# Designing a nanobody against a mycobacterial DUF732 protein

The target was a DUF732 domain-containing protein from Mycobacterium.

Target sequence: MRRVRHVHMRLGGAAVAAALYAVASAGTASAGYPGVPEWYSQAQEHLANTANFMQAAVNAIEANDINALRSACSAVHDEQTIGLQAHLPTPDPALTAALQSEINDFHTATHLCMSLGPNSTPEDLERADAFVHQAIEDLRLVNDILVADLS

Starting nanobody, numbered sequentially rather than by an antibody scheme: ELQLVESGGGLVQAGGSLTVSCAASGRNFRYAAMAWSRQAPGKERELVAGIYSNGSTNYADTVKGRFTISRDNAKNTLYLQMNSLKPEDTAMYYCAAAPVNLFTDLEGYSYWGQGTQVTVSG

The two are predicted to dock like this:
């Protein structure tokens, strides 16, 4: 059963469809956002590395390997708060705001993750997970803005 | 802009194998998250397999163990090797990409190809 599909259908199917319809109808008229393609070519590695290290964190959880988990979270922290942060601001103020929000959420999430250890409670894990989910929602907004800016 | 073109679809007998390909052109294939989705007649589009820039993969439960996603960054090409094909695998198969890698559902993929038809008979 795909719980995530049910949540997404409730949150925005019609709004996403309308946006995609408008973009498809005007796709040849869109010029993107000046300077963002060049910005993205320099910054995209940090976004990709964030995802790679997030997958490493998932793998560490599945392997019950706390040391691998902390290392993966430290790598996400550095890609976000040092790597990606160094490329702000972008030419697009809306993109800058969305990126800063997701960097801040990952900063919180990775510090919670890095403090996990043998003494951690289920509540500690739930708190870290909640901040990860918020950071992912912020990244969905970043992705939407980037699609428009790179078109 | 990133452009995606699928190929390699066709008719195959149940139990058979097929590889579909997706040629990417334009911007920065190497760092994009890539995926295959499919849409059977009368059904909603669904994710089949995804691959991150470092080669890590994920699969829908319905294809796990039978399908393999891979990417060749030097050729800017995404592949889906489909083995042990079943009539229910009949669908239009679409290549997808996203600028940000963290999404595991259709909502996160923003670049789409035109599709290639796979038909499994028997």
């Amino acid at each position: 059963m795909r719980r995530v599909r049910h949540v997404h259908m409730r949150l925005g199917g019609a709004a996403v469809a309308a946006a995609l319809y408008a973009v498809a109808s005007a796709g040849t008229a869109s010029a993107g956002y000046p300077g963002v393609p060049e910005w993205y070519s320099q910054a995209q590695e940090h976004l990709a590395n964030t995802a790679n290290f997030m997958q490493a964190a998932v793998n560490a959880i599945e392997a019950n390997d706390i040391n691998a988990l902390r290392s993966a979270c430290s790598a996400v922290h550095d890609e976000q708060t040092i790597g990606l942060q160094a490329h702000l601001p972008t030419p697009d103020p809306a993109l800058t705001a969305a990126l800063q929000s997701e960097i801040n959420d990952f900063h919180t999430a990775t510090h919670l993750c890095m403090s996990l250890g043998p003494n951690s409670t289920p509540e500690d894990l739930e708190r870290a997970d909640a901040f990860v989910h918020q950071a992912i929602e912020d990244l969905r907004l970043v992705n939407d803005i980037l699609v428009a800016d790179l078109s | 802009e990133l452009q995606l073109v699928e190929s390699g679809g066709g008719l195959v007998q149940a139990g058979g194998s097929l590889t579909v390909s997706c040629a990417a052109s334009g911007r920065n294939f190497r760092y994009a998250a890539m995926a295959w989705s499919r849409q059977a007649p009368g059904k909603e589009r669904e994710l089949v397999a995804g691959i991150y820039s470092n080669g890590s993969t994920n699969y829908a439960d319905t294809v796990k163990g039978r399908f393999t996603i891979s990417r060749d960054n030097a050729k800017n090409t995404l592949y889906l090797q489909m083995n042990s094909l079943k009539p229910e695998d009949t669908a239009m198969y679409y290549c997808a990409a996203a600028p940000v890698n963290l999404f595991t559902d259709l909502e996160g993929y923003s670049y789409w190809g035109q599709g290639t038809q796979v038909t499994v008979s028997g």

Every structure and every effect on binding described here was computed, not measured.

## Mutant 1

Three mutations in the binder's CDR3 loop, Pro99 to His, Leu102 to Pro and Gly108 to Phe, gave a far better predicted binder than the starting design. Gly108 had only grazed the target, whereas Phe108 lay against its Ile136, Leu139 and Arg140. His99 formed hydrogen bonds with target Tyr40 and, through the backbone, Asn143. Pro102 kept leucine's contacts with target Met54 and Leu139 but exchanged Ala51 and Phe106 for Ile136.

The binder shifted, and its Ser110 lost a hydrogen bond to target Asn143. Covering hydrophobic helix surface with a ring plausibly helped, although this mutant did not separate the three mutations. All were carried forward.

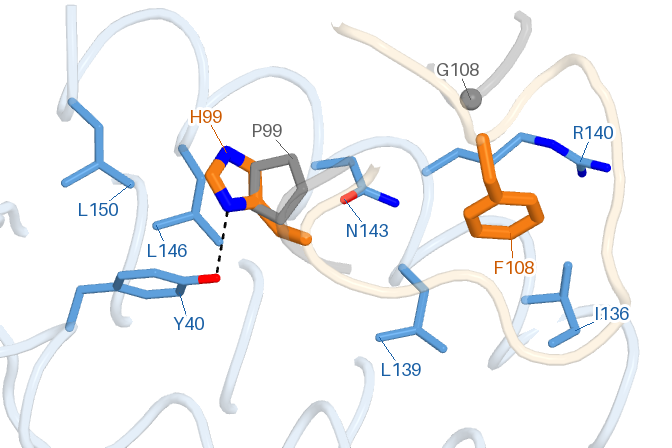
Pro99 to His and Gly108 to Phe, with old side chains gray, new ones orange and target residues, including Tyr40, Ile136, Leu139 and Arg140, blue. Only one of the repeated predictions is pictured each time, with dashes for its possible hydrogen bonds; some don't hold up in repeat predictions, and the text doesn't count them.

## Mutant 2

Tyr52 to Val in CDR2, combined with His99 to Val, Phe103 to Leu and Glu107 to Ser in CDR3, ranked higher than the running best. Val52 sat against target Ala51 and Asn52, giving up tyrosine's hydrogen bond to Gln55. Val99 still touched target Tyr40 and Leu146, without histidine's hydrogen bonds. Leu103 traded target Ile136 for Gln55, and Ser107 made a hydrogen bond to target Arg140 where glutamate had made a salt bridge.

In the shifted pose, binder Ser53 and Asn54 gained backbone hydrogen bonds to target Asn52. A smaller residue at position 52 may have let CDR2 settle closer to the helix. All four mutations were kept.

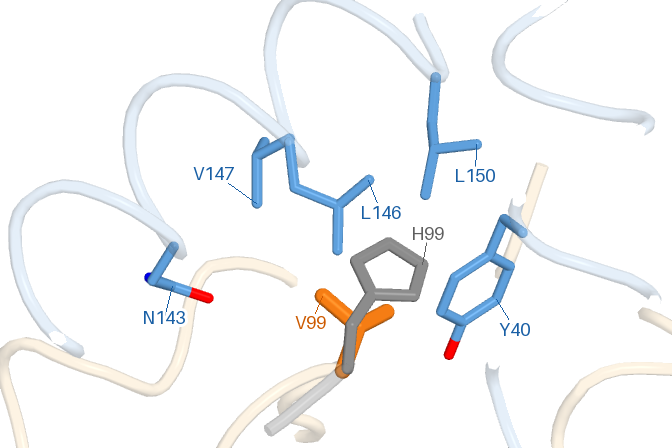
His99 to Val near target Tyr40, Asn143 and Leu146, with the old binder laid onto the new pose.

## Mutant 3

Reverting Pro102 to Leu in CDR3 had a negative predicted effect. Either residue touched target Ile136, but with leucine the binder moved and its Leu103 lost contact with target Met54. Proline restricts the backbone, so it may have been holding the loop in a useful shape. Pro102 stayed.

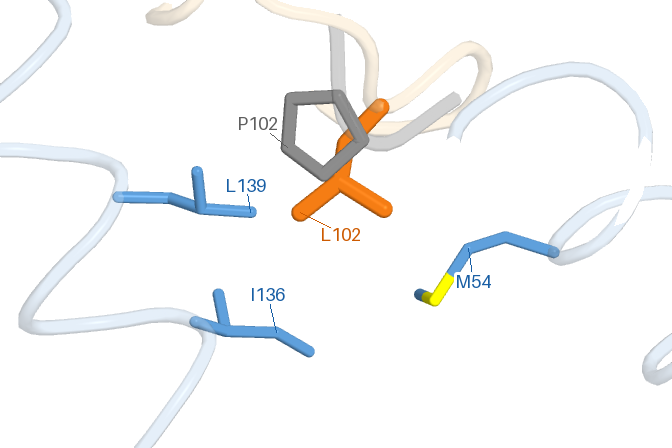
Pro102 to Leu beside target Met54, Ile136 and Leu139.

## Mutant 4

With Ser53 to Arg in CDR2, the design ranked far lower. Serine had hydrogen-bonded to target Asn52 through both side chain and backbone. Arginine instead reached target Gln44 and formed a salt bridge with Glu45. As the pose changed, binder Tyr31 came away from target Glu45 and Ala48, and binder Val52 from target Ala51. The new charge pair apparently could not repay the loss of a close fit, and serine was retained.

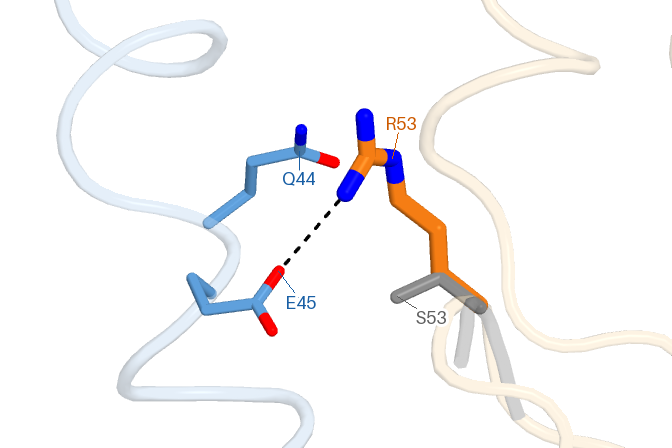
Ser53 to Arg near target Gln44 and Glu45, with the old binder laid onto the new pose.

## Mutant 5

Asn28 to Tyr in CDR1, with Val100 to Trp and Leu103 to Gln in CDR3, made a far poorer predicted binder and was discarded. The mutant could not be placed reliably on the target, so only the old contacts offered clues. Val100 had nestled among target Leu47, Leu139 and Asn143, where tryptophan may have been too large. Leu103 had covered target Met54, Gln55 and Val58, a partly hydrophobic surface perhaps less suited to glutamine.

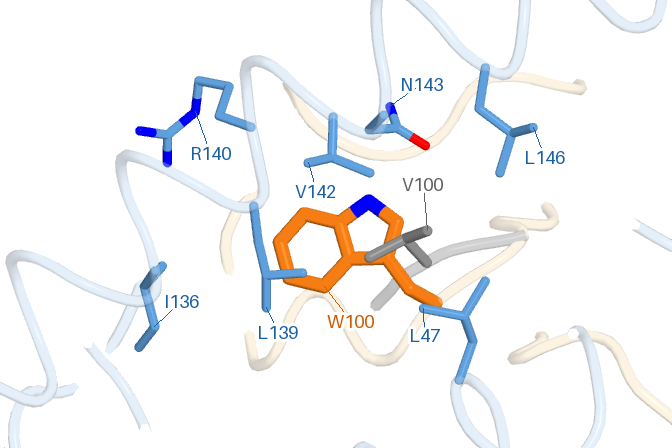
Val100 to Trp among target residues including Leu47, Leu139, Val142 and Asn143.

## Mutant 6

The predicted effect of Asn101 to Gly in CDR3 was positive. Asparagine had only brushed target Ala51, and glycine only brushed Ala51 and Leu139, so direct contacts did not explain the gain. The pose shifted: binder Pro102 took over from Leu103 against target Met54, and binder Asn58 lost a hydrogen bond to target Gln55. Glycine allows unusual backbone angles and may have eased the turn beside proline. This mutant became the running best.

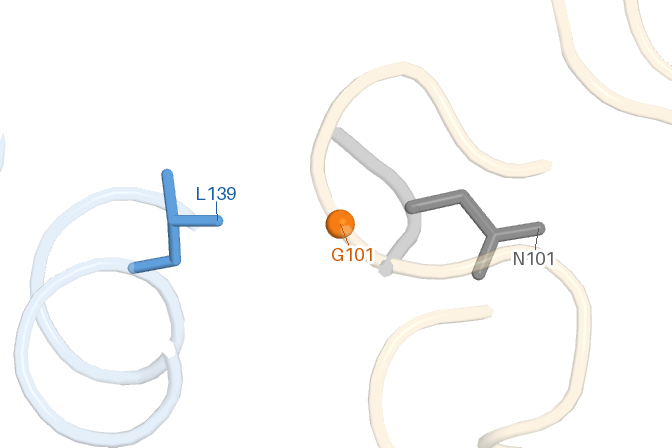
Asn101 to Gly near target Leu139.

## Mutant 7

Phe108 to Trp in CDR3 ranked far below the running best. Tryptophan touched the same target residues as phenylalanine: Ile136, Leu139, Arg140 and Asn143. The losses lay elsewhere, as binder Val100 left target Leu47, binder Leu103 left target Gln55, and binder Ser110 lost the hydrogen bond to target Asn143 that it had by then recovered. The larger ring probably disturbed the seating of the loop. Phenylalanine stayed.

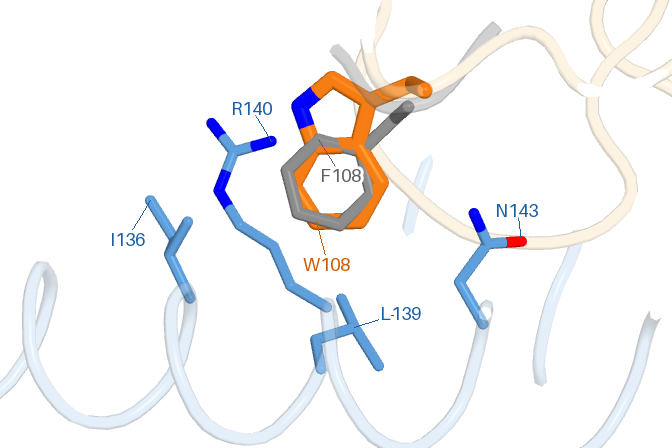
Phe108 to Trp beside target Ile136, Leu139, Arg140 and Asn143.

## Mutant 8

One mutation in each CDR, Asn28 to Thr, Val52 to Tyr and Val99 to His, produced a much poorer predicted binder. Position 28 remained peripheral, and His99 regained a hydrogen bond to target Tyr40 and contact with Leu146. Tyr52, however, lacked valine's contact with target Asn52, and binder Ser53 and Asn54 lost their backbone hydrogen bonds to that residue. The losses around CDR2 may have outweighed the gains. None of the mutations was kept.

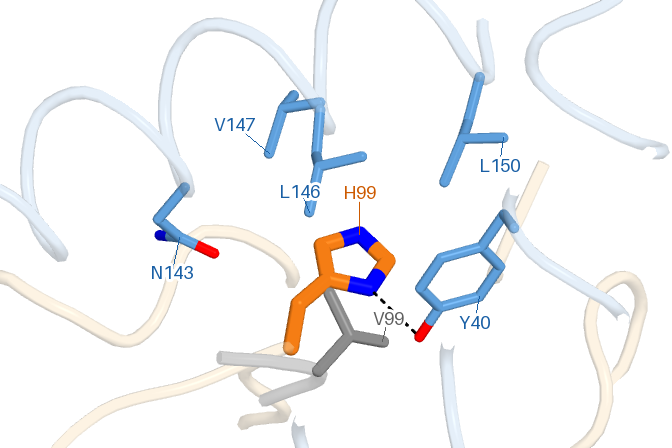
Val99 to His near target Tyr40, Asn143 and Leu146.

## Mutant 9

Ser53 to Leu, Ser56 to Tyr and Thr57 to His in CDR2, together with Phe108 to Gln in CDR3, ranked far lower and were dropped. No dependable pose emerged. Leucine could not supply Ser53's side-chain hydrogen bond to target Asn52, and glutamine replaced the ring over target Ile136 and Leu139 with a polar group. Either could have mattered, as could the added bulk at positions 56 and 57, previously at the interface's edge.

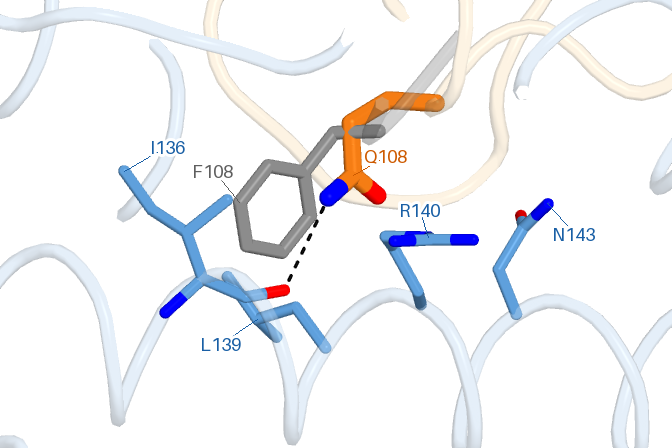
Phe108 to Gln with target Ile136, Leu139, Arg140 and Asn143.

## Mutant 10

Combining Val52 to Tyr and Ser56 to Arg in CDR2 with Gly101 to Ile and Ser107 to Arg in CDR3 had a strongly negative predicted effect. The binder's position was too uncertain to assign contacts. Every mutation added bulk, isoleucine removed glycine's flexibility, and Arg107 put a positive charge where serine had bonded to the positive target Arg140. Crowding and repulsion were both plausible causes. The running best was unchanged.

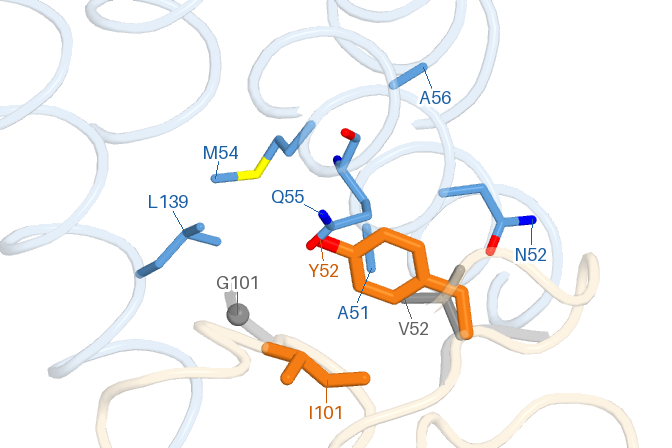
Val52 to Tyr and Gly101 to Ile with target residues including Ala51, Asn52, Gln55 and Leu139.

## Mutant 11

Phe108 to Asp in CDR3 yielded a far poorer predicted binder. Aspartate formed a salt bridge with target Arg140 but gave up the ring's packing across Ile136, Leu139, Arg140 and Asn143, and the binder shifted. Although a nearby arginine can make an acid look attractive, this site seemed to favor hydrophobic coverage over charge pairing. Phe108 was retained.

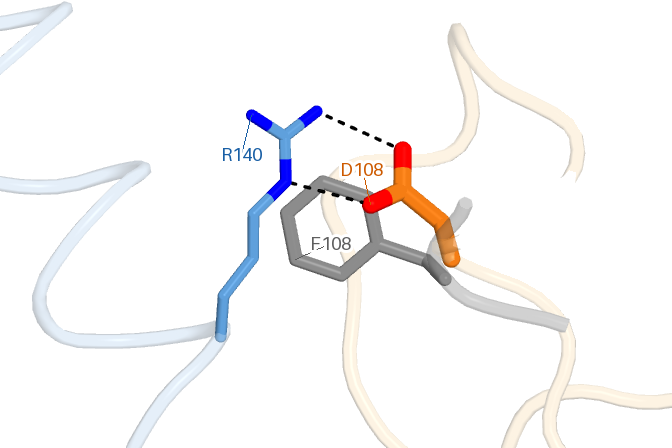
Phe108 to Asp near target Arg140, with the old binder laid onto the new pose.

## Mutant 12

On its own, Val52 to Tyr in CDR2 ranked far lower. Tyrosine touched target Ala51, Asn52 and Gln55, just as valine had. Yet the backbone hydrogen bonds from binder Ser53 and Asn54 to target Asn52 disappeared, as in mutant 8, and binder Val100 lost contact with target Leu139. This single mutation supported the idea that a bulky residue here kept its neighbors from the helix. Valine stayed.

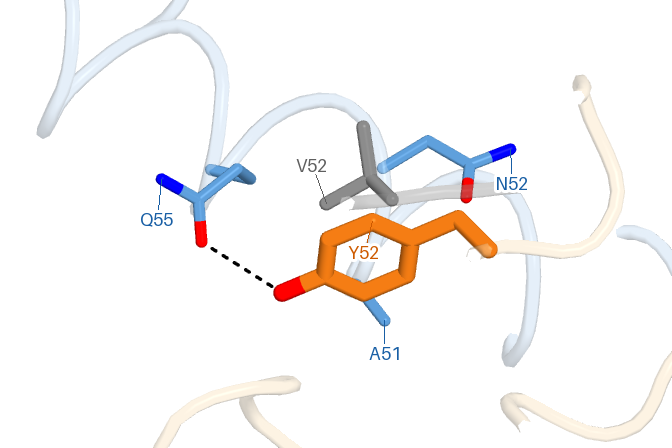
Val52 to Tyr beside target Ala51, Asn52 and Gln55.

## Mutant 13

Tyr31 to Phe in CDR1, with Ser53 to Arg, Ser56 to Val and Asn58 to Ser in CDR2, gave a poorer predicted binder. Tyr31 had rested on target Gln44, Glu45 and Ala48, whereas Phe31 scarcely reached the surface. Binder positions 53 and 54 lost their hydrogen bonds to target Asn52, and Ser58 made no consistent contact.

In the shifted pose, binder Val56 met target Asn52, and binder Arg27 bonded to the backbone of target Leu150 and Ser151. These gains may have cushioned the losses, but the mutant was not kept.

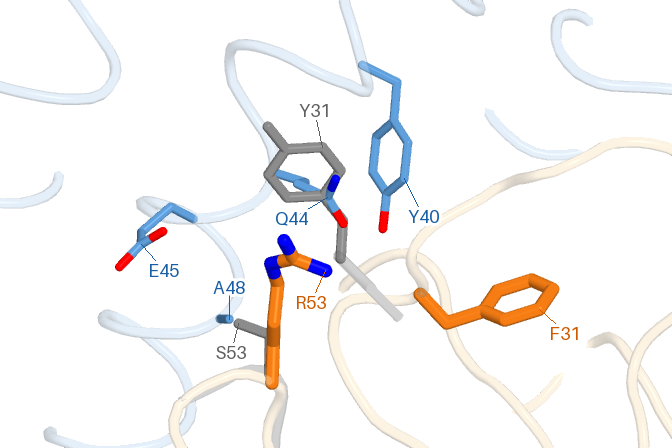
Tyr31 to Phe and Ser53 to Arg near target Tyr40, Gln44, Glu45 and Ala48, with the old binder laid onto the new pose.

## Mutant 14

For Pro102 to Gln, Asp105 to Thr and Ser110 to Glu, all in CDR3, the predicted effect was strongly negative. No trustworthy complex was obtained. In the running best, Pro102 touched target Met54, Asp105 formed a salt bridge with target Arg140, and Ser110 bonded to target Asn143 while touching Val147. Losing the proline's rigidity, the aspartate's charge or the serine's compactness could each have contributed. All three mutations were discarded.

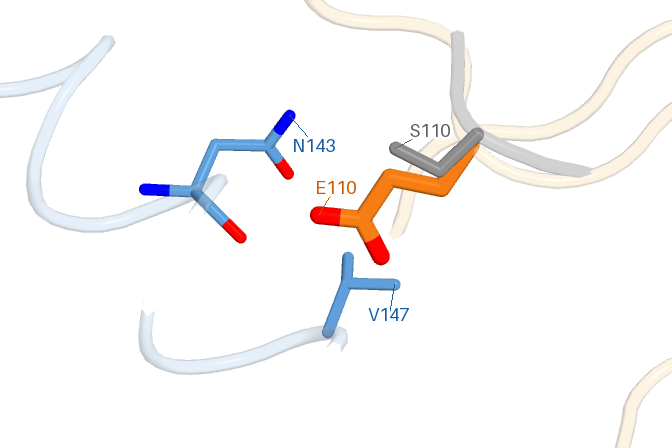
Ser110 to Glu with target Asn143 and Val147.

## Mutant 15

Asn28 to Gly, Val52 to Tyr and Phe108 to Gly, spread across the three CDRs, ranked far lower and were not adopted. The modelled binder found no clear placement. Tyr52 had already been unfavorable alone, and Gly108 left no side chain to cover target Ile136 and Leu139, making these likelier causes than the mutation at peripheral position 28.

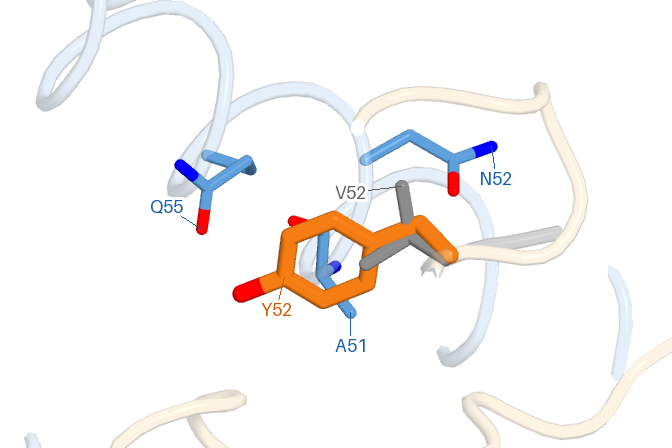
Val52 to Tyr with target Ala51, Asn52 and Gln55.

## Mutant 16

The mutant carrying Asn28 to Thr and Tyr31 to Asp in CDR1, plus Pro102 to Leu in CDR3, was a much poorer predicted binder. Thr28 stayed at the margin. Asp31 lost tyrosine's packing against target Gln44, Glu45 and Ala48, and may also have been repelled by that glutamate. Leu102 added contacts with target Ile136 and Leu139, but broader contact there did not rescue the combination. The running best stood.

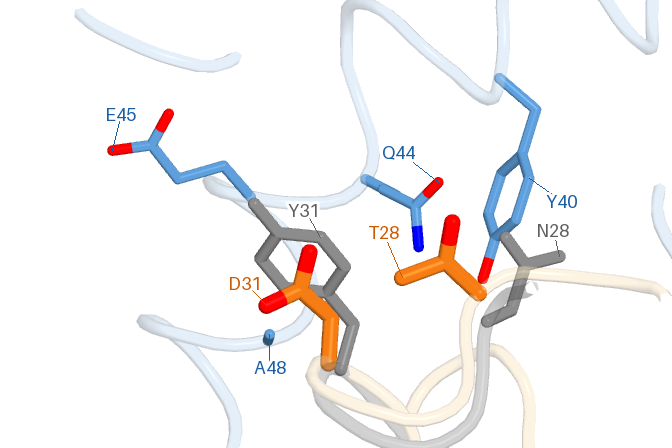
Tyr31 to Asp and Asn28 to Thr near target Tyr40, Gln44, Glu45 and Ala48.

## Mutant 17

Tyr111 to Leu, at the end of CDR3, ranked lower. Tyrosine had only skimmed target Val147 and Leu150, and leucine made no lasting contact. The binder shifted, and its Ser110 lost the hydrogen bond to target Asn143, suggesting that the ring had helped position its neighbor. Tyrosine was kept.

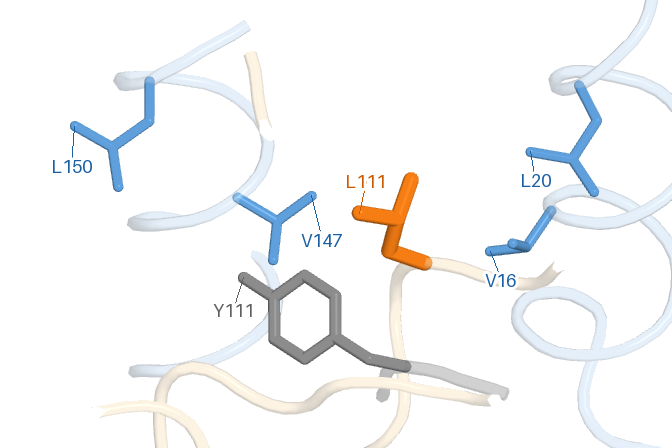
Tyr111 to Leu with target Val16, Leu20, Val147 and Leu150.

## Mutant 18

Asn28 to Leu, Ser53 to Gln and Ser107 to Tyr, one in each CDR, had a large negative predicted effect and were rejected. The pose was unresolved. Ser53 had hydrogen-bonded to target Asn52, and Ser107 to target Arg140. Their replacements could also form hydrogen bonds, but may have been too long to do so in the same space.

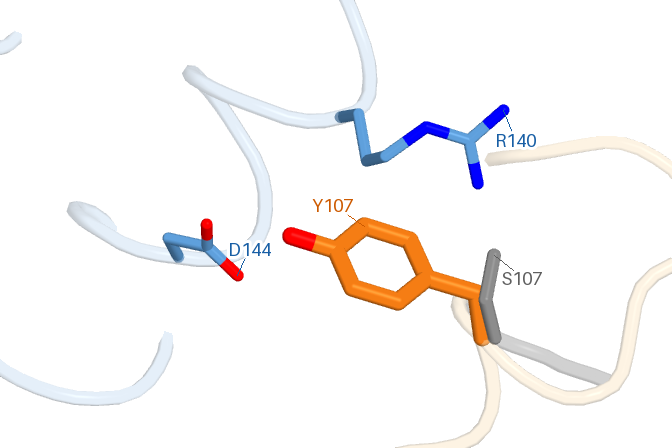
Ser107 to Tyr with target Arg140 and Asp144.

## What the predictions favored

Mutant 6 was the best design overall and ranked far higher than the start. Its net mutations were Tyr52 to Val, Pro99 to Val, Asn101 to Gly, Leu102 to Pro, Phe103 to Leu, Glu107 to Ser and Gly108 to Phe, and its interface was modelled with confidence.

Final sequence: ELQLVESGGGLVQAGGSLTVSCAASGRNFRYAAMAWSRQAPGKERELVAGIVSNGSTNYADTVKGRFTISRDNAKNTLYLQMNSLKPEDTAMYYCAAAVVGPLTDLSFYSYWGQGTQVTVSG

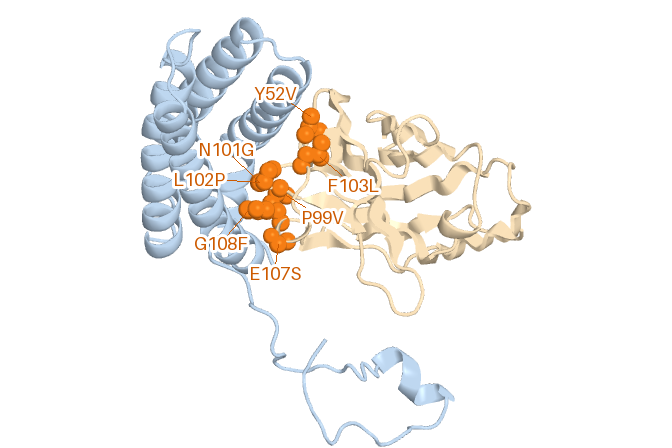
The whole final complex, with the target pale blue, the binder pale orange and side chains that differ from the start as orange spheres.

In CDR3, the predictions favored well-fitted hydrophobic side chains against the target's helices. Binder Phe108 covered target Ile136, Leu139, Arg140 and Asn143, and neither a larger ring nor an acid could replace it. Binder Val100 lay among target Leu47, Leu139, Val142 and Asn143, followed by a Gly101 and Pro102 pair that probably shaped the loop. Binder Val99 met target Tyr40 and binder Leu103 met target Gln55, though neither was tested alone. Short polar residues completed this side, with Asp105 and Ser107 engaging target Arg140, and Ser110 engaging target Asn143, perhaps supported by binder Tyr111.

In CDR2, the predictions favored compact Val52 and Ser53, with binder Ser53 and Asn54 hydrogen-bonded to target Asn52. In CDR1, Tyr31 covered target Gln44, Glu45 and Ala48, although it was only ever replaced alongside other mutations. The predictions argued against extra bulk at binder positions 52, 53 and 108, and against trading close packing or backbone hydrogen bonds for a new salt bridge.